Q: The target is the transcription factor YdeB from Bacillales: MFQVGDNIVYPMHGVGVIEAIEEKEFPDEKQQYYVIKMSVSNMQVMIPACKIMNSKIRPVTELLALKQIMHDFQNGESETLLTWKERYKVNTDKLKTGEIREGAEVVRDLMRMKKEKTLNASEKKMLENAYGFLISELEVIKGITETQIKSFC

The starting binder is a nanobody: QVQLVESGGALVQPGGSLRLSCAASGFLSSFPWVRWYRQAPGKEREWVAAIDQELGVLTYEDSVKGRFTISRDDARNTVYLQMNSLKPEDTAVYYCAASNEEPLLPGRDMSVKQHWGQGTQVTVSS

Modelled complex:
Amino acid sequence: MFQVGDNIVYPMHGVGVIEAIEEKEFPDEKQQYYVIKMSVSNMQVMIPACKIMNSKIRPVTELLALKQIMHDFQNGESETLLTWKERYKVNTDKLKTGEIREGAEVVRDLMRMKKEKTLNASEKKMLENAYGFLISELEVIKGITETQIKSFC
Amino acid sequence: QVQLVESGGALVQPGGSLRLSCAASGFLSSFPWVRWYRQAPGKEREWVAAIDQELGVLTYEDSVKGRFTISRDDARNTVYLQMNSLKPEDTAVYYCAASNEEPLLPGRDMSVKQHWGQGTQVTVSS
Repeated sequence: MFQVGDNIVYPMHGVGVIEAIEEKEFPDEKQQYYVIKMSVSNMQVMIPACKIMNSKIRPVTELLALKQIMHDFQNGESETLLTWKERYKVNTDKLKTGEIREGAEVVRDLMRMKKEKTLNASEKKMLENAYGFLISELEVIKGITETQIKSFC
Repeated sequence: QVQLVESGGALVQPGGSLRLSCAASGFLSSFPWVRWYRQAPGKEREWVAAIDQELGVLTYEDSVKGRFTISRDDARNTVYLQMNSLKPEDTAVYYCAASNEEPLLPGRDMSVKQHWGQGTQVTVSS
């Protein structure tokens, strides 16, 4: 259950805030909608209130959960046997989960590749988007430090 | 397979309203992600609004929020764009596009295959 003023994460769109709950009339129906302003994408998202629990929209990650993710993340290795198309598909699927752990892995793996070679245009765009989403969520976690944010760089 | 035809574009005065229709010749229900785009003369095509049939999520670019409403009627195999409070800067060719693949970024992610209509001209002139 969400309230006006809550920060949320909408996977693939980033962090937003619930601005309002509005009733909208469409042909054959009236529905209540959560009205969400996305901070990164300059867009408004409206989702039916009765459907929001069926969506991937979630609360911002709590600091304790993030610390566990950071611990597990530090021991991870990048997969090195995939072709570019396979890697792109895997990374796209990870980003679509909307989980902060998965997004952090995409950022890490693309940054490691960037140190070794020039990323193509699609990879550069994916890194920019994934990094932006990750940082925007990290910045709204209560109690987070700049050192913790930089540990994902 | 789906083919899309936009209609409803017209010349209208500032402050006026239009409703665009995007009619499908296939099963639109097989394409859950429908988006409207527009392209002004000399400009790149830009995303305007999107609808996700599975959850009914509506998404609007900031410049059109509060003025435009996207809706979907699967019984008529059609998506609509209701445009109110039209401004000269809304002048463009409007396109609809449909996909059966979830885009990474609605409207901005061109890596998913989309089926495009041919466009309908909207002109807002004082």

Where do they meet?

A: The binder's CDR2 and neighbouring framework run along a target strand, making backbone hydrogen bonds with Asn42, Gln44 and Met46. CDR3 lies against the target's Met12 and His13, in a loop, and Phe133, in a helix. Numbering is sequential along each chain, with no antibody scheme. All structures and outcomes here are computed predictions, not measurements.

Q: What's the binding verdict on P106G?

A: Favorable: stronger predicted binding. In CDR3, Pro106 rests against the target's His13. Glycine instead hydrogen-bonds to it through the backbone, and binder Leu105 gains a backbone hydrogen bond with target Met12. Removing the rigid ring probably lets the loop settle into place. This design becomes the running best.

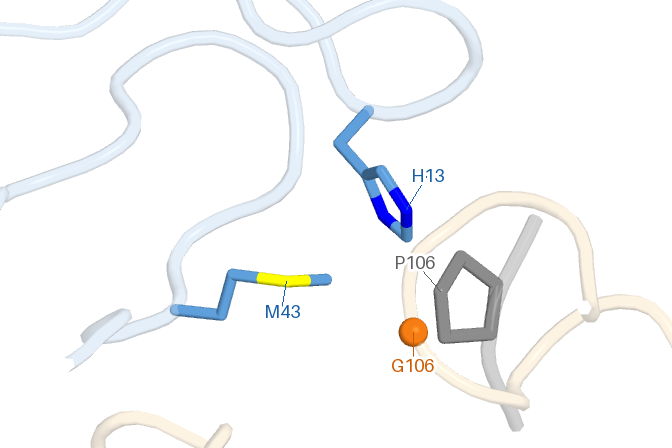
P106G beside target His13 and Met43, with the old side chain gray, the new orange and target residues blue. Here and below, any dashes link polar atoms that lie close in one sampled model; a bond that most other predictions lack is treated as absent in the text.

Q: Any binding penalty from G56V with L58Y?

A: Yes, a large predicted penalty. In CDR2, Gly56 only grazes the target, whereas valine presses on its Ile47. Leu58 meets target Tyr33 and bonds to the Met46 backbone; tyrosine turns to Tyr10, His13, Met43 and Val45. The pose shifts, binder Val57 takes over the Met46 bond, and binder Leu55 loses its packing. The strand pairing seems to slip, though neither mutation can be blamed alone. Both are dropped.

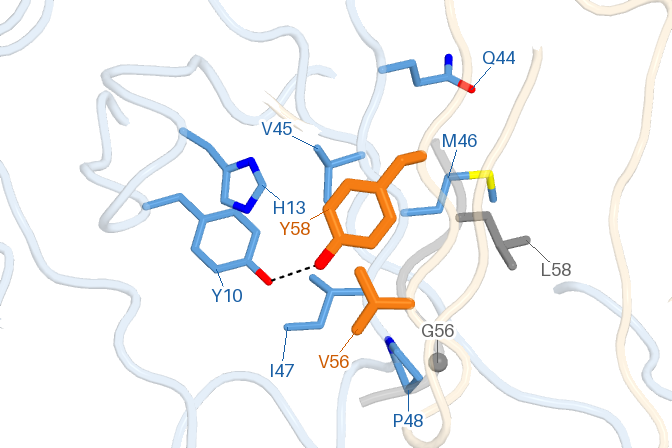
G56V and L58Y near target Tyr10, Met46 and Ile47, with the old binder laid onto the new pose.

Q: How does L104W affect affinity?

A: Predicted affinity increases. Leu104 in CDR3 contacts only the target's Met12, while tryptophan also reaches Leu95, Lys96 and Phe133. Its broad ring plausibly covers a largely hydrophobic patch that leucine cannot span. L104W joins the running best.

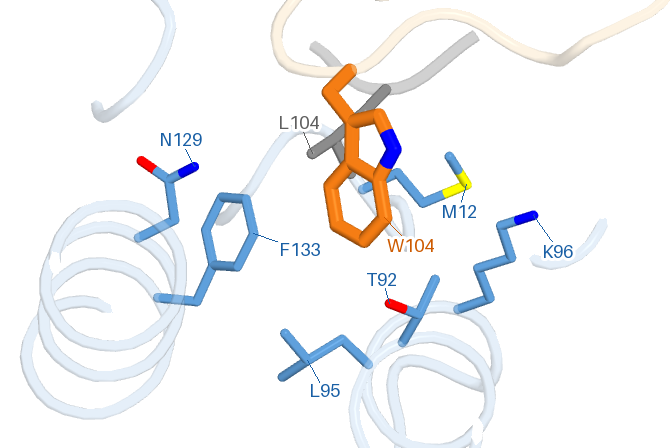
L104W among target Met12, Leu95, Lys96 and Phe133.

Q: What impact do W33Y and P103A together have on binding strength?

A: Modelled binding strength increases. Position 33 in CDR1 has no lasting target contact either way, and position 103 in CDR3 still only brushes target Met12 and His13. However, binder Glu102 and Leu105 gain packing against His13. That suggests an indirect adjustment of the loop, which cannot be credited to either mutation alone. Both are carried forward.

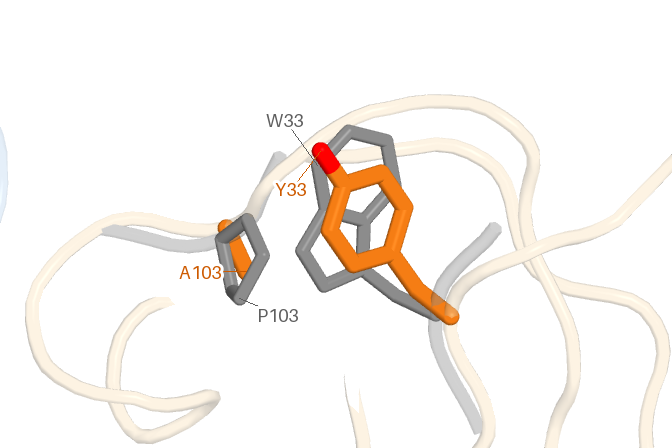
W33Y and P103A, with no target residue near enough to draw.

Q: Is the W104F design predicted to bind more strongly?

A: No, it appears comparable. Phenylalanine reaches the same target residues as tryptophan: Met12, Leu95, Lys96 and Phe133. A single aromatic ring seems sufficient for this patch. The running best keeps Trp104.

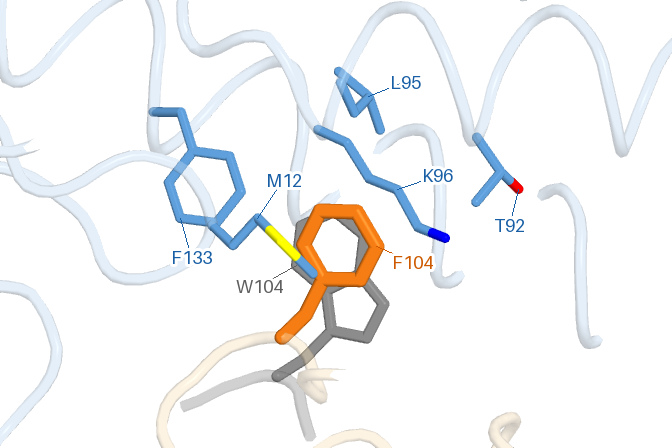
W104F among target Met12, Leu95, Lys96 and Phe133.

Q: What's the verdict on S30R?

A: Indifferent: no real change in predicted binding. Neither serine nor arginine holds a target contact from this CDR1 position, so the added charge has no evident partner. Elsewhere, binder Thr59 trades target Met43 for Val45. Ser30 stays.

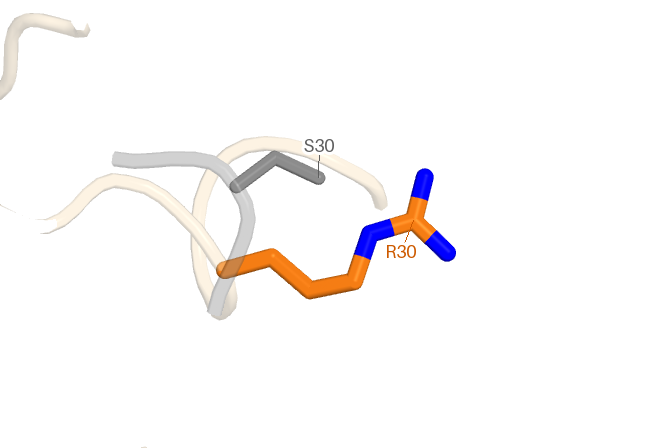
S30R, with no target residue close enough to show.

Q: Any binding penalty from G56D?

A: None is predicted, and no bonus either. Where glycine hardly meets the target, aspartate lies against its Phe26 and Pro48 and forms a salt bridge with Lys51. Binder Ile51 and Leu58 gain packing too. The cost of stripping water from a carboxylate may offset these gains, but the contacts alone don't explain the tie. Gly56 stays.

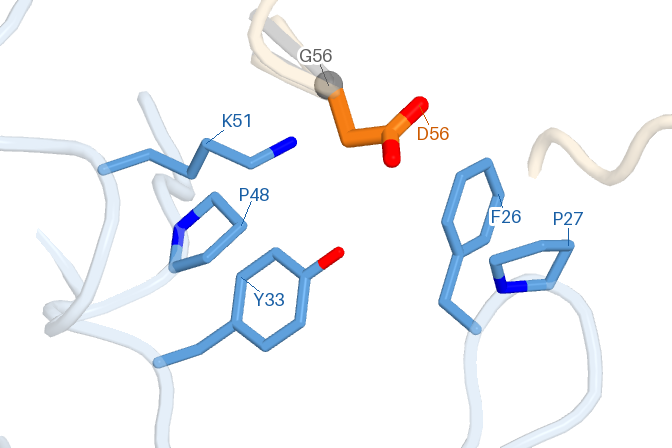
G56D near target Phe26, Pro48 and Lys51.

Q: What does L105P do to affinity?

A: Predicted affinity decreases. Leu105 in CDR3 sits against target His13 and Phe133 and shares a backbone hydrogen bond with Met12. Proline exchanges all of this for contact with target Ser41, and binder Glu102 loses packing as well. Proline has no backbone NH to donate and restricts the loop's shape, either of which could account for the loss. It is not kept.

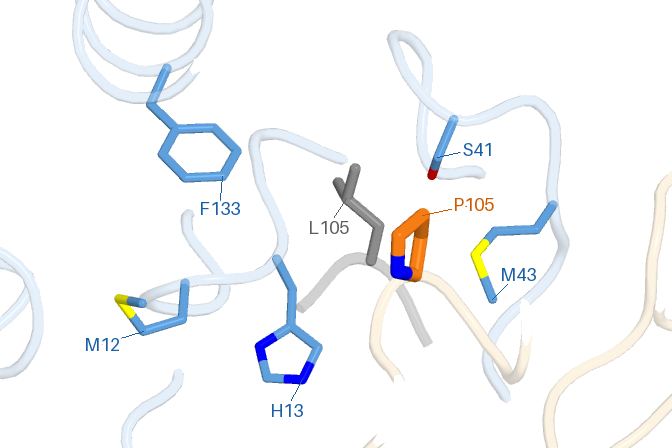
L105P near target Met12, His13, Ser41 and Phe133.

Q: What is the impact of L58W on binding strength?

A: Computed binding strength decreases. Tryptophan keeps leucine's backbone bond to target Met46 and adds packing against Tyr33 and Met46. Other contacts rearrange: binder Leu55 trades target Asn54 for Tyr10, and binder Glu102 swaps its hydrogen bond to target His13 for a salt bridge with target Lys56. The bulk may disturb the fit, though no single contact clearly explains the result. Leu58 stays.

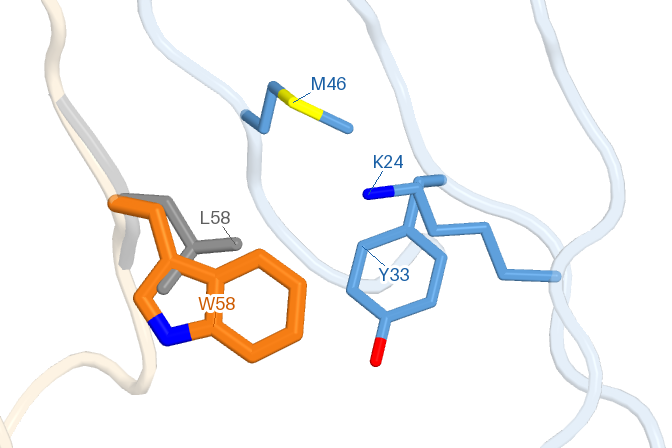
L58W beside target Lys24, Tyr33 and Met46.

Q: Is the design with W104L and L105G predicted to bind more strongly?

A: No, it appears to bind more weakly. Leucine at 104 holds target Met12 and Phe133 but gives up Leu95 and Lys96. Glycine at 105 loses both the packing and the backbone bond to Met12. The earlier L104W result suggests that losing the ring contributes, but glycine's share is unknown. Neither is kept.

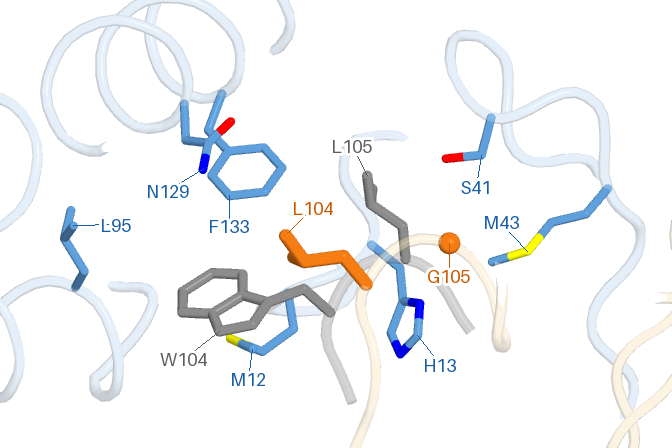
W104L and L105G near target Met12, His13, Leu95 and Phe133.

Q: What's the verdict on W104F with L105M?

A: Indifferent: predicted binding is about the same. Phenylalanine again covers tryptophan's patch. Methionine keeps the backbone bond to target Met12 and the Phe133 contact, while exchanging His13 for Ser41. An aromatic ring followed by a flexible hydrophobic residue appears to preserve what matters. The running best is unchanged.

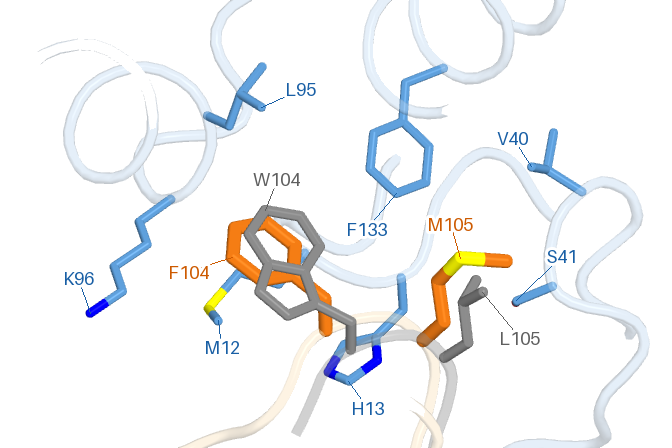
W104F and L105M near target Met12, Ser41, Leu95 and Phe133.

Q: Any binding penalty from E102D?

A: None in the prediction, and no bonus either. Glu102 in CDR3 touches target Met12 and His13 and hydrogen-bonds to the latter. The shorter aspartate retains that bond and the Met12 contact, so the lost His13 packing seems dispensable. Glu102 stays.

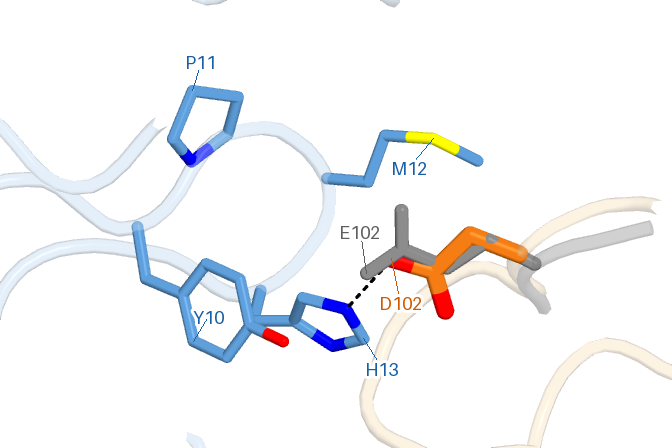
E102D beside target Met12 and His13.

Q: How does D109G affect affinity?

A: Predicted affinity falls sharply. Asp109 in CDR3 forms a salt bridge with Lys125, on a target helix, whereas glycine makes no stable contact. Binder Trp104 also loses touch with target Lys96. The charge pair probably anchors the loop, and glycine's flexibility may loosen it further. Asp109 stays.

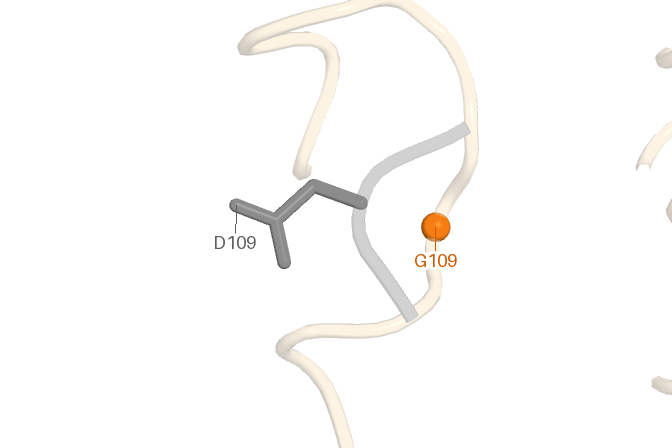
D109G, with the old binder laid onto the new pose and no target residue near enough to draw.

Q: What impact does E102K have on binding strength?

A: Modelled binding strength is essentially unaffected. Lysine keeps the contact with target Met12 but loses the packing and hydrogen bond with His13, while binder Leu105 picks up target Met43. Neither the negative charge nor that bond appears essential at 102. The running best retains glutamate.

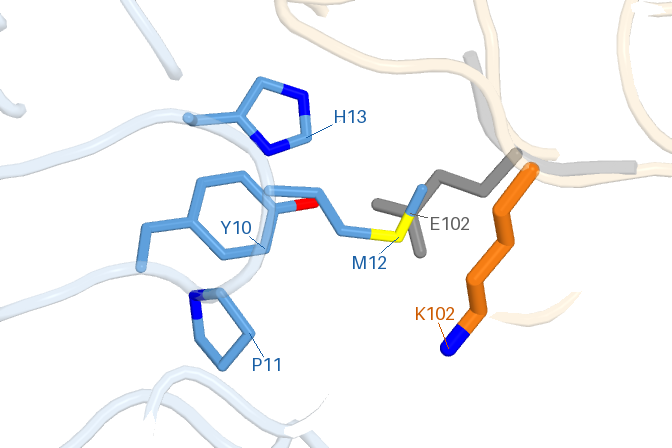
E102K beside target Met12 and His13.

Q: Is the T59Y design predicted to bind more strongly?

A: No, it appears comparable. Thr59 in CDR2 leans on target Met43. Tyrosine instead hydrogen-bonds to target Tyr10 and lies against Tyr10, His13 and Val45, while binder Asp62 takes up contact with Met43. The contacts don't reveal why this richer network brings no gain. Thr59 stays.

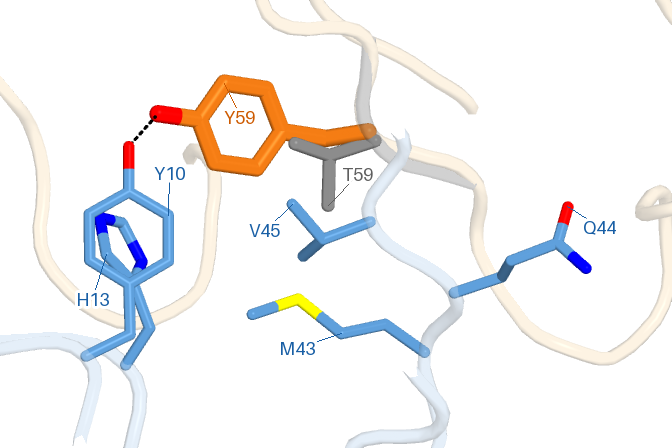
T59Y near target Tyr10, His13, Met43 and Val45.

Q: What's the binding verdict on L55Y?

A: Indifferent: no real change is expected. At this CDR2 position, both residues rest on the target's Asn54 and Ser55, small polar residues that probably offer a larger ring little extra. Binder Glu102 gains a salt bridge with target Lys56, without evident benefit. Leu55 stays.

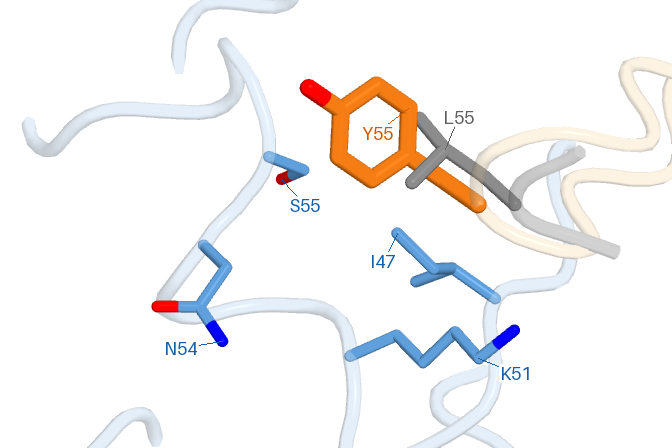
L55Y beside target Asn54 and Ser55.

Q: Any binding penalty from L105V?

A: None is predicted, nor any bonus. Valine loses leucine's packing against target His13 and Phe133 but keeps the backbone bond to Met12. Methionine also preserves that bond, while the poorer proline and glycine designs lack it, so the backbone seems to matter more here than side-chain reach. Leu105 stays.

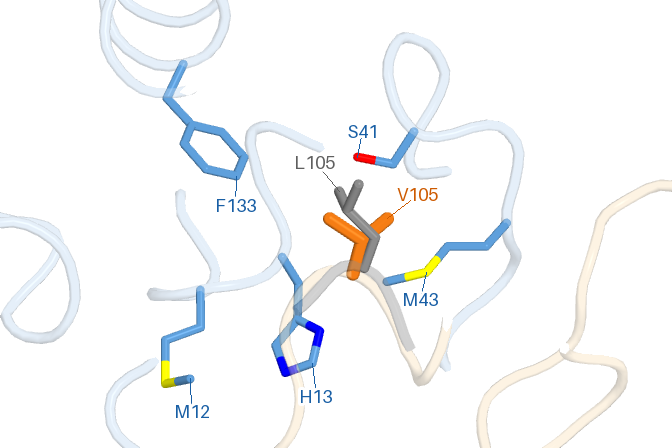
L105V near target Met12, His13 and Phe133.

Q: Which design is best overall?

A: The one carrying W33Y, P103A, L104W and P106G. It is predicted to bind far better than the start, with a confidently modelled interface. Its sequence is: QVQLVESGGALVQPGGSLRLSCAASGFLSSFPYVRWYRQAPGKEREWVAAIDQELGVLTYEDSVKGRFTISRDDARNTVYLQMNSLKPEDTAVYYCAASNEEAWLGGRDMSVKQHWGQGTQVTVSS

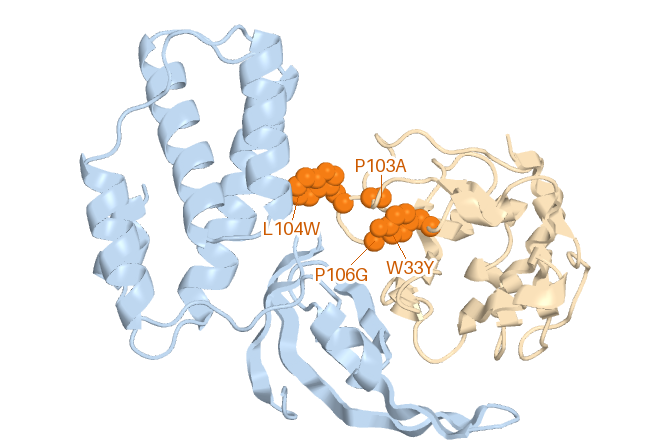
The whole final complex, with the target pale blue, the binder pale orange and side chains that differ from the start as orange spheres.

Q: What does this target want from a binder?

A: In CDR3, the predictions favor tryptophan or phenylalanine at 104 to cover target Met12, Leu95, Lys96 and Phe133, and aspartate at 109 to pair with target Lys125. They also favor a backbone that can bond to the target's Met12 and His13, with glycine at 106 and leucine, valine or methionine at 105. Binder Tyr33 and Ala103 help when introduced together.

Along the target strand, the favored designs keep binder Leu58, Tyr60 and Asp62 paired with the backbone of Met46, Gln44 and Asn42. Binder positions 30, 55, 59 and 102 tolerate the substitutions tried, as 56 does aspartate, but extra contacts there bring no predicted gain. The predictions argue against proline at 105 or 106, leucine at 104, glycine at 109, tryptophan at 58, and G56V combined with L58Y.